The target is RuvA, a bacterial protein that recognizes Holliday junctions as part of the branch migration complex. The site is a mostly helical surface, with a nonpolar patch bordered by loops and charged side chains.

Target sequence: MIEFIEGVLTAKSPSDAVVQVGGMGIRGAISLTTYDDLPATGQTIRLWTHLQLRDEELSLFAFSTQEERWLFQQLISVNGVGPKLAMVALSAAKPDVIRRAVAEGDSDRLKSIPRIGSKIAERIVLELKKKFSTSIPDFGAKVTTAGGDSAEAISALCALGFTRVEAEKAVDGAVKRGGKGVEELLRLALRAG

Starting minibinder, 81 residues: QFVDLKNFNEDMPKKLQEEHEAQLQKVLNGEDDDDDDDDDAEERRRRRANSEGGPFYNEYVRRSEPAFNRWIAELEAQAAQ

Predicted complex (target, then binder):
Amino acid sequence: MIEFIEGVLTAKSPSDAVVQVGGMGIRGAISLTTYDDLPATGQTIRLWTHLQLRDEELSLFAFSTQEERWLFQQLISVNGVGPKLAMVALSAAKPDVIRRAVAEGDSDRLKSIPRIGSKIAERIVLELKKKFSTSIPDFGAKVTTAGGDSAEAISALCALGFTRVEAEKAVDGAVKRGGKGVEELLRLALRAG
Amino acid sequence: QFVDLKNFNEDMPKKLQEEHEAQLQKVLNGEDDDDDDDDDAEERRRRRANSEGGPFYNEYVRRSEPAFNRWIAELEAQAAQ
Repeated sequence: MIEFIEGVLTAKSPSDAVVQVGGMGIRGAISLTTYDDLPATGQTIRLWTHLQLRDEELSLFAFSTQEERWLFQQLISVNGVGPKLAMVALSAAKPDVIRRAVAEGDSDRLKSIPRIGSKIAERIVLELKKKFSTSIPDFGAKVTTAGGDSAEAISALCALGFTRVEAEKAVDGAVKRGGKGVEELLRLALRAG
Repeated sequence: QFVDLKNFNEDMPKKLQEEHEAQLQKVLNGEDDDDDDDDDAEERRRRRANSEGGPFYNEYVRRSEPAFNRWIAELEAQAAQ
């Protein structure tokens, strides 16, 4: 229904943001991940939104990225995961960290999210693991780098005695062979020599 | 929970800190309002005991306080103008 709101950020807190759109101040609930992305009040921003009707109450949830909103929508599709729990999850880690834990089937990590127990964590994995393992929406043009996993693998290789240049080359080769995660990147980098 | 900066006084940071701590404990104990199903106090205590010390629990706690403190500092700076 409402895809995004765009206008001046007039107020923010760790849990809410207000965006002025014409004559309206529109308040949305936000995660800590979105809060960390917000600029100073007075700046123009766009927030991606999800409108929820529940028990005769309308709630607007707002996200700094489409990726975060998509993950929120996936989480609440799981029985037993409501909007407030999903926002706690998105505040506990960045979207890609949550997504990878689900894709890896790591229900033990997921149940460490406040309010998620073993039952809900296992259900999240059961319902979402395959989707998160095989197809993820593209939310825009991005340089396809391995991000923090590559940096950690490079640092580990340097600790083992590789030069920075050697470590970067080995990890780049491991990424090109489809290595994912620090452990697999290291294993591939060391094997290929 | 928006703050009226015209009436921001030196007691306001303490009041907001108390409200923040209460809300944080509600989240960590599983007491905040949502669509929970059959939880009772014993079940909530067991769930917290199982999650406490885990990586996502630790990250949530680690992120919450600095975000709140940054927010209070921004409000104080705005009120001083």

All structures and binding outcomes here are computational predictions, not assay results. Each variant is made from, and compared with, the best design so far, and every replacement is in the binder.

The first variant combines Phe2Gln and Arg63Phe. Binder Phe2, in the N-terminal loop, rests on target Ala11, Asp16, Val18 and Arg27. Arg63, in binder helix 3, forms a salt bridge with target Asp36 and hydrogen bonds to Thr33 and the backbones of Leu32 and Ser91. The variant is dropped, as it is predicted to bind far worse. No reliable binding arrangement emerges. Phenylalanine cannot reproduce arginine's polar bonds, although either replacement could be responsible.

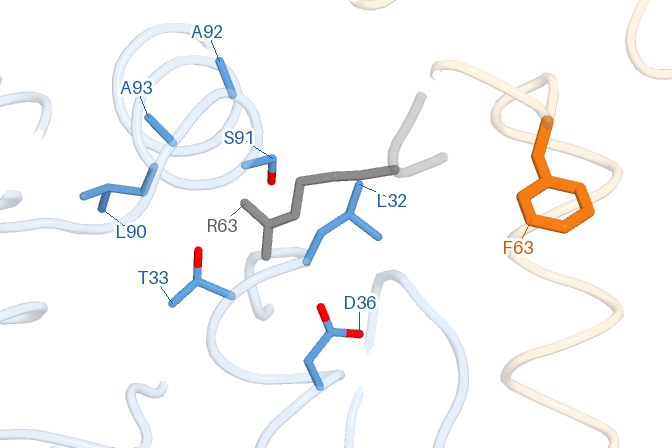
Arg63Phe overlaid on the earlier pose, with the old side chain gray, the new one orange and target residues, including Thr33 and Asp36, blue. In every panel, a dashed line is a polar contact in that particular model; the description keeps to bonds found in a majority of the models.

Tyr57Leu and Ser64Ile alter helix 3, where Tyr57 shares a backbone hydrogen bond with target Ser112 and Ser64 grazes target Leu32. This pair counts as a loss for predicted binding. Leu57 keeps the bond and reaches target Pro114, while Ile64 settles against target Leu32. However, binder Leu28, Ser51 and Phe56 lose their respective contacts with target Pro114, Ser112 and Ile98, suggesting that the new packing disturbs the old.

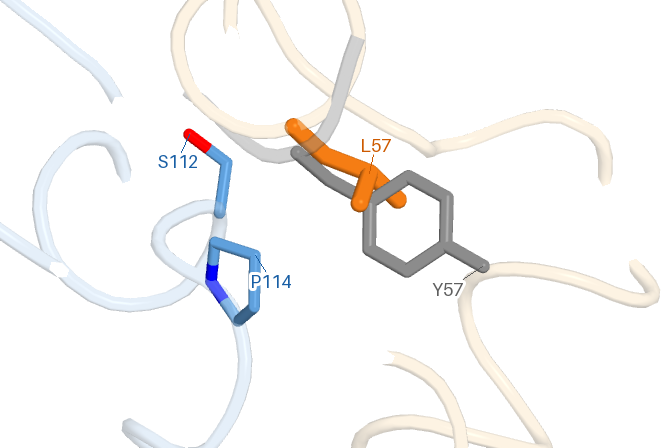
Tyr57Leu beside target Ser112 and Pro114.

Gln1Phe replaces a terminal residue that brushes target Asp16 and Arg27, and Val27Pro replaces a helix 1 residue lying against target Val88. Introduced together, they greatly impair predicted binding. The binder cannot be placed with confidence. Proline may disrupt helix 1, but its effect is not isolated.

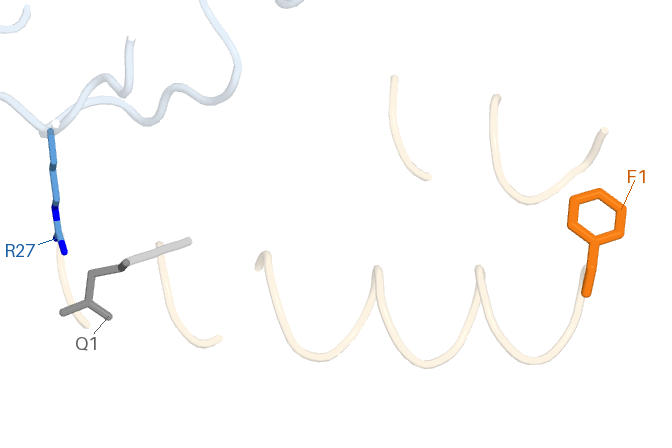
Gln1Phe near target Arg27, overlaid on the earlier pose.

Asp34Glu and Glu59Trp change a loop residue touching target Lys84 and a helix 3 residue touching target Ala92. The variant is set aside, with worse predicted binding. Glu34 only skims the target, while Trp59 covers target Val88, Ser91, Ala92 and Pro114. The binder shifts, and its Val27, Leu28 and Ser51 lose their packing. The bulky indole probably competes for surface that helix 1 already uses.

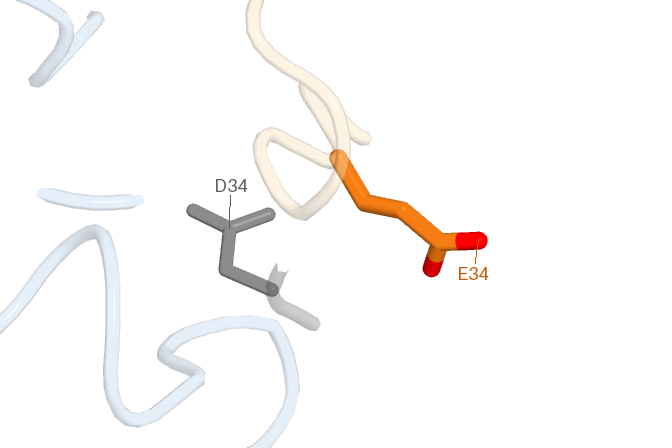
Asp34Glu, with the old binder overlaid on the new pose and no target residue close enough to draw.

Val27Glu and Arg63Trp replace, respectively, the contact with target Val88 and the salt bridge partner of target Asp36. They amount to a large loss for predicted binding, and no dependable pose results. Placing a charge against valine and removing arginine's hydrogen bonds are both plausible costs.

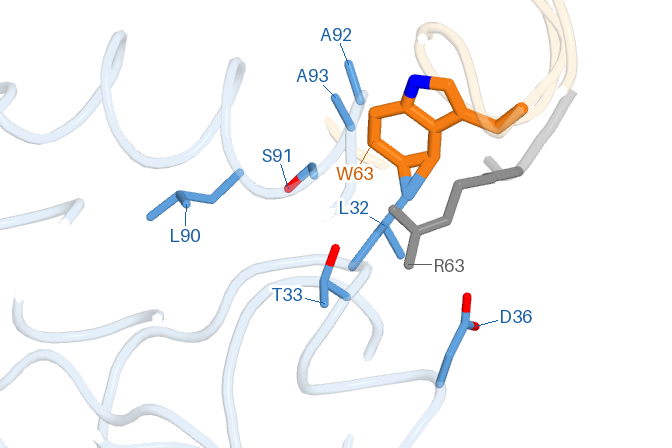
Arg63Trp among target Leu32, Thr33, Asp36 and Ser91.

Another variant joins Gly54Ser, Pro55Thr, Tyr57Leu and Arg63His. At the entrance to binder helix 3, Gly54 and Pro55 lightly touch target Ser112, and Pro55 also grazes target Arg109. Binder Tyr57 and Arg63 bond to target Ser112 and Asp36. In this binder, the replacements sharply weaken predicted binding, leaving its position uncertain. Histidine, like phenylalanine and tryptophan, probably lacks the reach and charge needed at position 63, although each arrives with other changes.

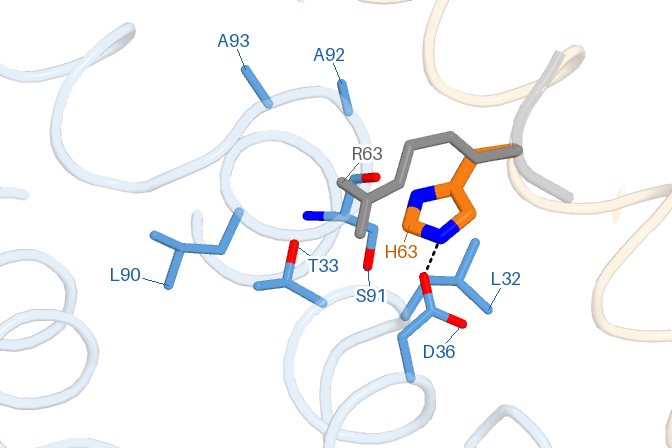
Arg63His near target Thr33, Asp36 and Ser91.

Phe2Trp, Trp71Ile and Gln78Thr alter both ends of the chain. Phe2 occupies the patch around target Val18. In helix 3, Trp71 lies on target Ser13 and Pro14 and hydrogen bonds to the Lys12 backbone, while Gln78 just reaches target Thr41. The variant is discarded, being predicted to bind far worse. No convincing complex forms in the model. Isoleucine lacks tryptophan's broad face and ring NH, which may contribute.

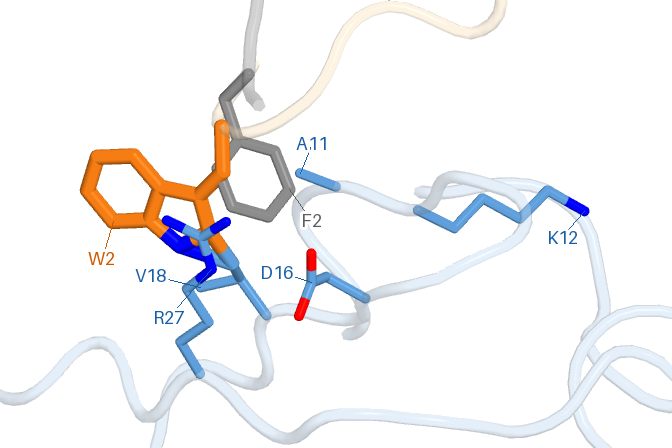
Phe2Trp beside target Ala11, Asp16, Val18 and Arg27.

Leu28Val shortens a helix 1 side chain resting on target Pro114, and Asp36Glu lengthens a binder loop residue with no lasting target contact. The pair is a setback for predicted binding. Neither new residue holds a contact, although binder Phe68 gains one with target Pro14. Valine may be too short to reach target Pro114.

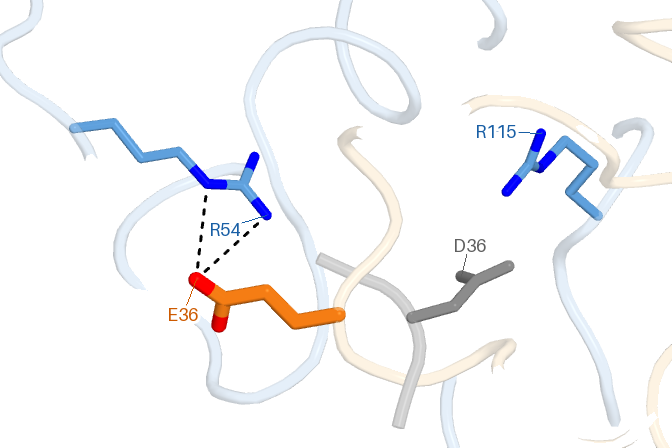
The binder's Asp36Glu with target Arg54 and Arg115.

Asp36Glu appears again with Gln1Glu, Gly54Ser and Ala67Thr. The first three of these positions touch the target weakly at most, whereas Ala67, in helix 3, sits against target Tyr35. Together the replacements impair predicted binding. Thr67 adds contact with target Leu32, but binder Phe56 loses target Ile98 and Ala101, and binder Ser51 loses target Ser112. A larger residue at 67 may change how the helix sits.

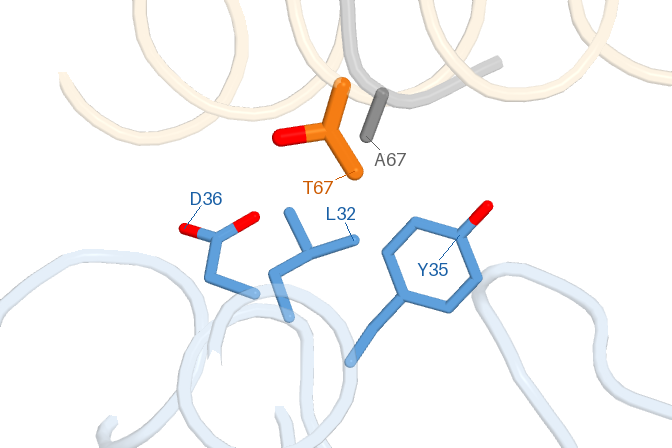
Ala67Thr beside target Leu32, Tyr35 and Asp36.

Leu28Val, Ser51Thr, Ala67Asn and Glu74Tyr span all three helices. The original residues meet target Pro114, Ser112, Tyr35 and Lys12, respectively, the last through a salt bridge. This variant is dropped for far worse predicted binding. Without a trustworthy pose the cause is unclear, though shortening residue 28 and enlarging residue 67 again accompany a decline.

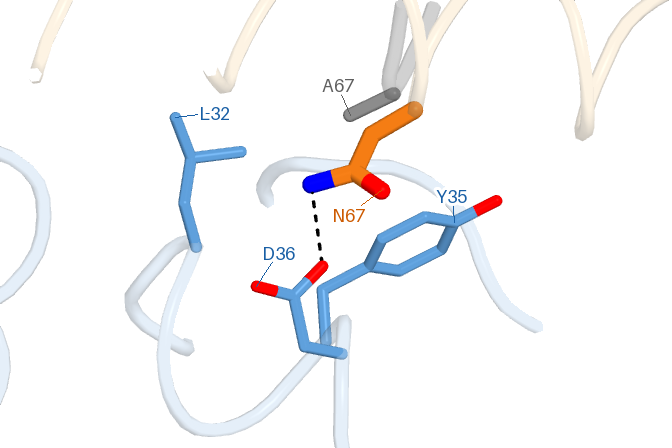
Ala67Asn beside target Leu32, Tyr35 and Asp36.

Ser51Ala and Tyr57Phe each remove a hydroxyl group. Ser51, in helix 2, leans on target Ser112, and Tyr57 bonds to that residue's backbone. The pair is a win for predicted binding, and both replacements are carried forward. Both contacts persist, and binder Arg63 gains packing against target Thr33. Shedding hydroxyls may ease burial, but the contacts offer little explanation.

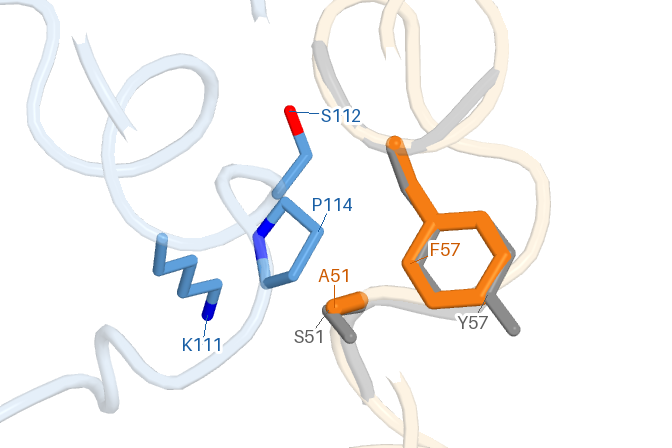
Tyr57Phe and Ser51Ala near target Lys111, Ser112 and Pro114.

Arg47Gln and Glu65Tyr are made on this new background. Arg47, in helix 2, lies along target Arg115, Ile116 and Gly117, while Glu65, in helix 3, has no stable target contact. The replacements leave predicted binding about the same and are not retained. Gln47 keeps only target Gly117, Tyr65 stays unengaged, and binder Asp32 and Asp34 lose contact with target Lys84. The long arginine side chain appears dispensable here.

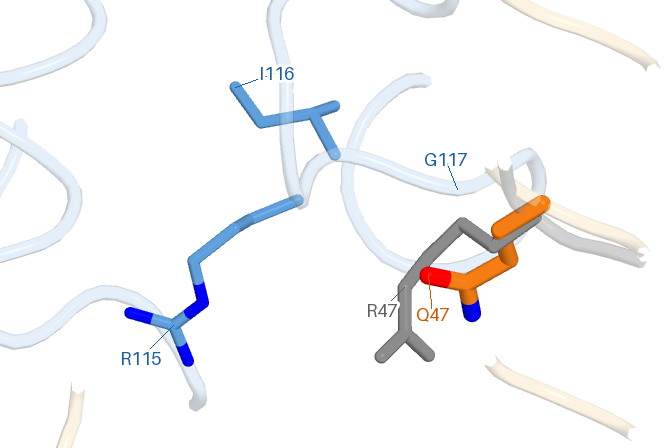
Arg47Gln beside target Arg115, Ile116 and Gly117.

Pro13Val and Gln17Arg in helix 1, with Asp39Leu in the following loop, replace residues that make no persistent target contact. The variant is kept, as it is predicted to bind better, and becomes the best design so far. The new residues also stay off the target, and binder Arg47 and Arg63 lose some packing, so contacts do not explain the gain. Removing proline might steady helix 1.

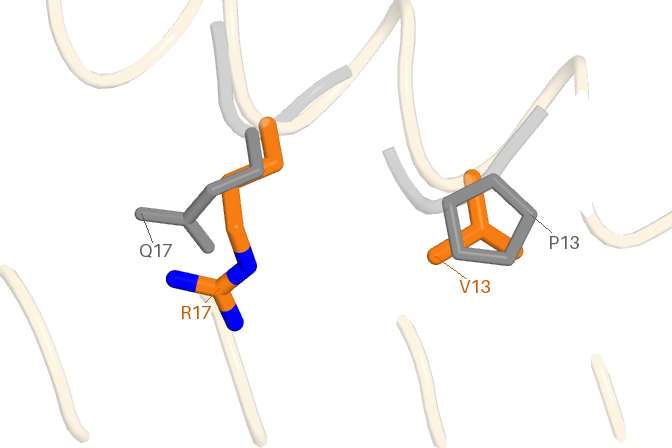
Pro13Val and Gln17Arg, with no target residue close enough to draw.

Asp37Leu and Asp38Asn change loop residues without steady target partners. They come with Arg47Gln, where arginine now touches target Gly117 and hydrogen bonds to the Arg115 backbone. The combination is roughly neutral for predicted binding and is not carried forward. Gln47 preserves both interactions, and Leu37 reaches target Ile120, apparently to little net benefit.

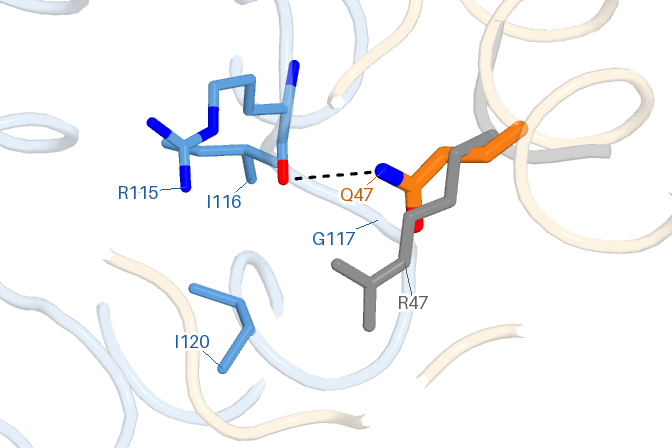
Arg47Gln with target Arg115, Ile116, Gly117 and Ile120.

Arg47Gln is also combined with Asp33Gly, Pro66Ala and Glu74Asp. Binder Arg47 holds the same contacts, and loop residue Asp33 grazes target Lys84 and Arg115. In helix 3, Pro66 has no regular target contact, while Glu74 forms a salt bridge with target Lys12 and a hydrogen bond with Tyr35. Introduced into this binder, the replacements improve predicted binding, and all four are kept. Gln47 adds a hydrogen bond to the target Gly117 backbone, and binder Phe57 and Arg63 gain packing on target Ser112 and Thr33. Gly33 and Ala66 hold no contacts, and Asp74 gives up its bonds. Removing proline may regularize helix 3. Arg47Gln cannot take the credit alone, having also appeared in two neutral variants.

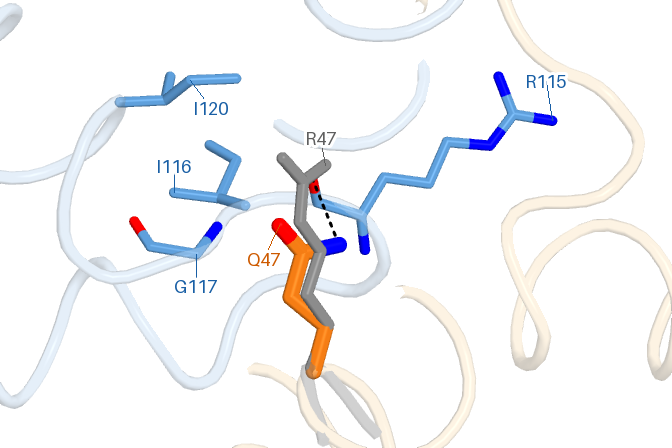
Arg47Gln alongside target Arg115, Ile116, Gly117 and Ile120.

This variant is the best overall. It has a confidently modelled interface and is predicted to bind far better than the starting design. It carries Pro13Val, Gln17Arg, Asp33Gly, Asp39Leu, Arg47Gln, Ser51Ala, Tyr57Phe, Pro66Ala and Glu74Asp.

Final sequence: QFVDLKNFNEDMVKKLREEHEAQLQKVLNGEDGDDDDDLDAEERRRQRANAEGGPFFNEYVRRSEAAFNRWIADLEAQAAQ

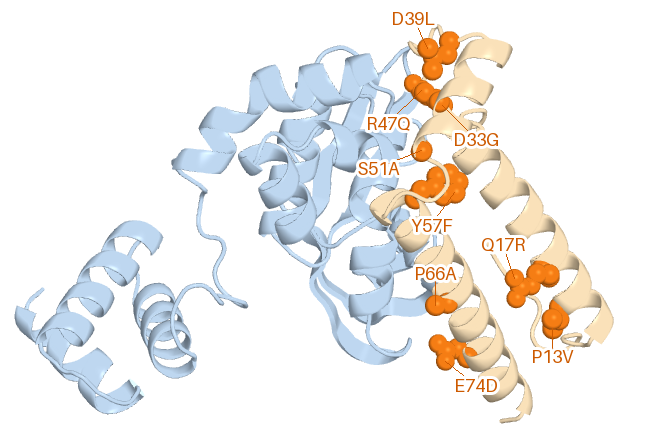
The final complex, with the target pale blue, the binder pale orange and side chains that differ from the start as orange spheres.

Against RuvA, the predictions favor an interface carried by binder helix 3, although no replacement is tested alone. Aromatic Phe56 fills the patch around target Val97, Ile98, Leu110 and Ile113, and Tyr60 covers target Val88, Ala92 and Pro114. Binder Arg63 and Arg70 pair with target Asp36, while binder Trp71 supplies a flat ring against target Pro14 and a hydrogen bond to the Lys12 backbone.

Around this core, the predictions favor nonpolar Phe2, Val27 and Leu28 in the binder, small side chains at 51 and 67, and phenylalanine at 57, with its backbone bonded to target Ser112. The best design also offers a hydrogen bond donor at 47 and loop aspartates at 32, 34 and 36 facing the target's basic residues. Replacing the prolines at 13 and 66 accompanies predicted gains. The changes to avoid are aromatic rings at 63, proline or charge at 27, a shorter side chain at 28, and added bulk at 59, 64 or 67 that gains local contact while unseating packing elsewhere.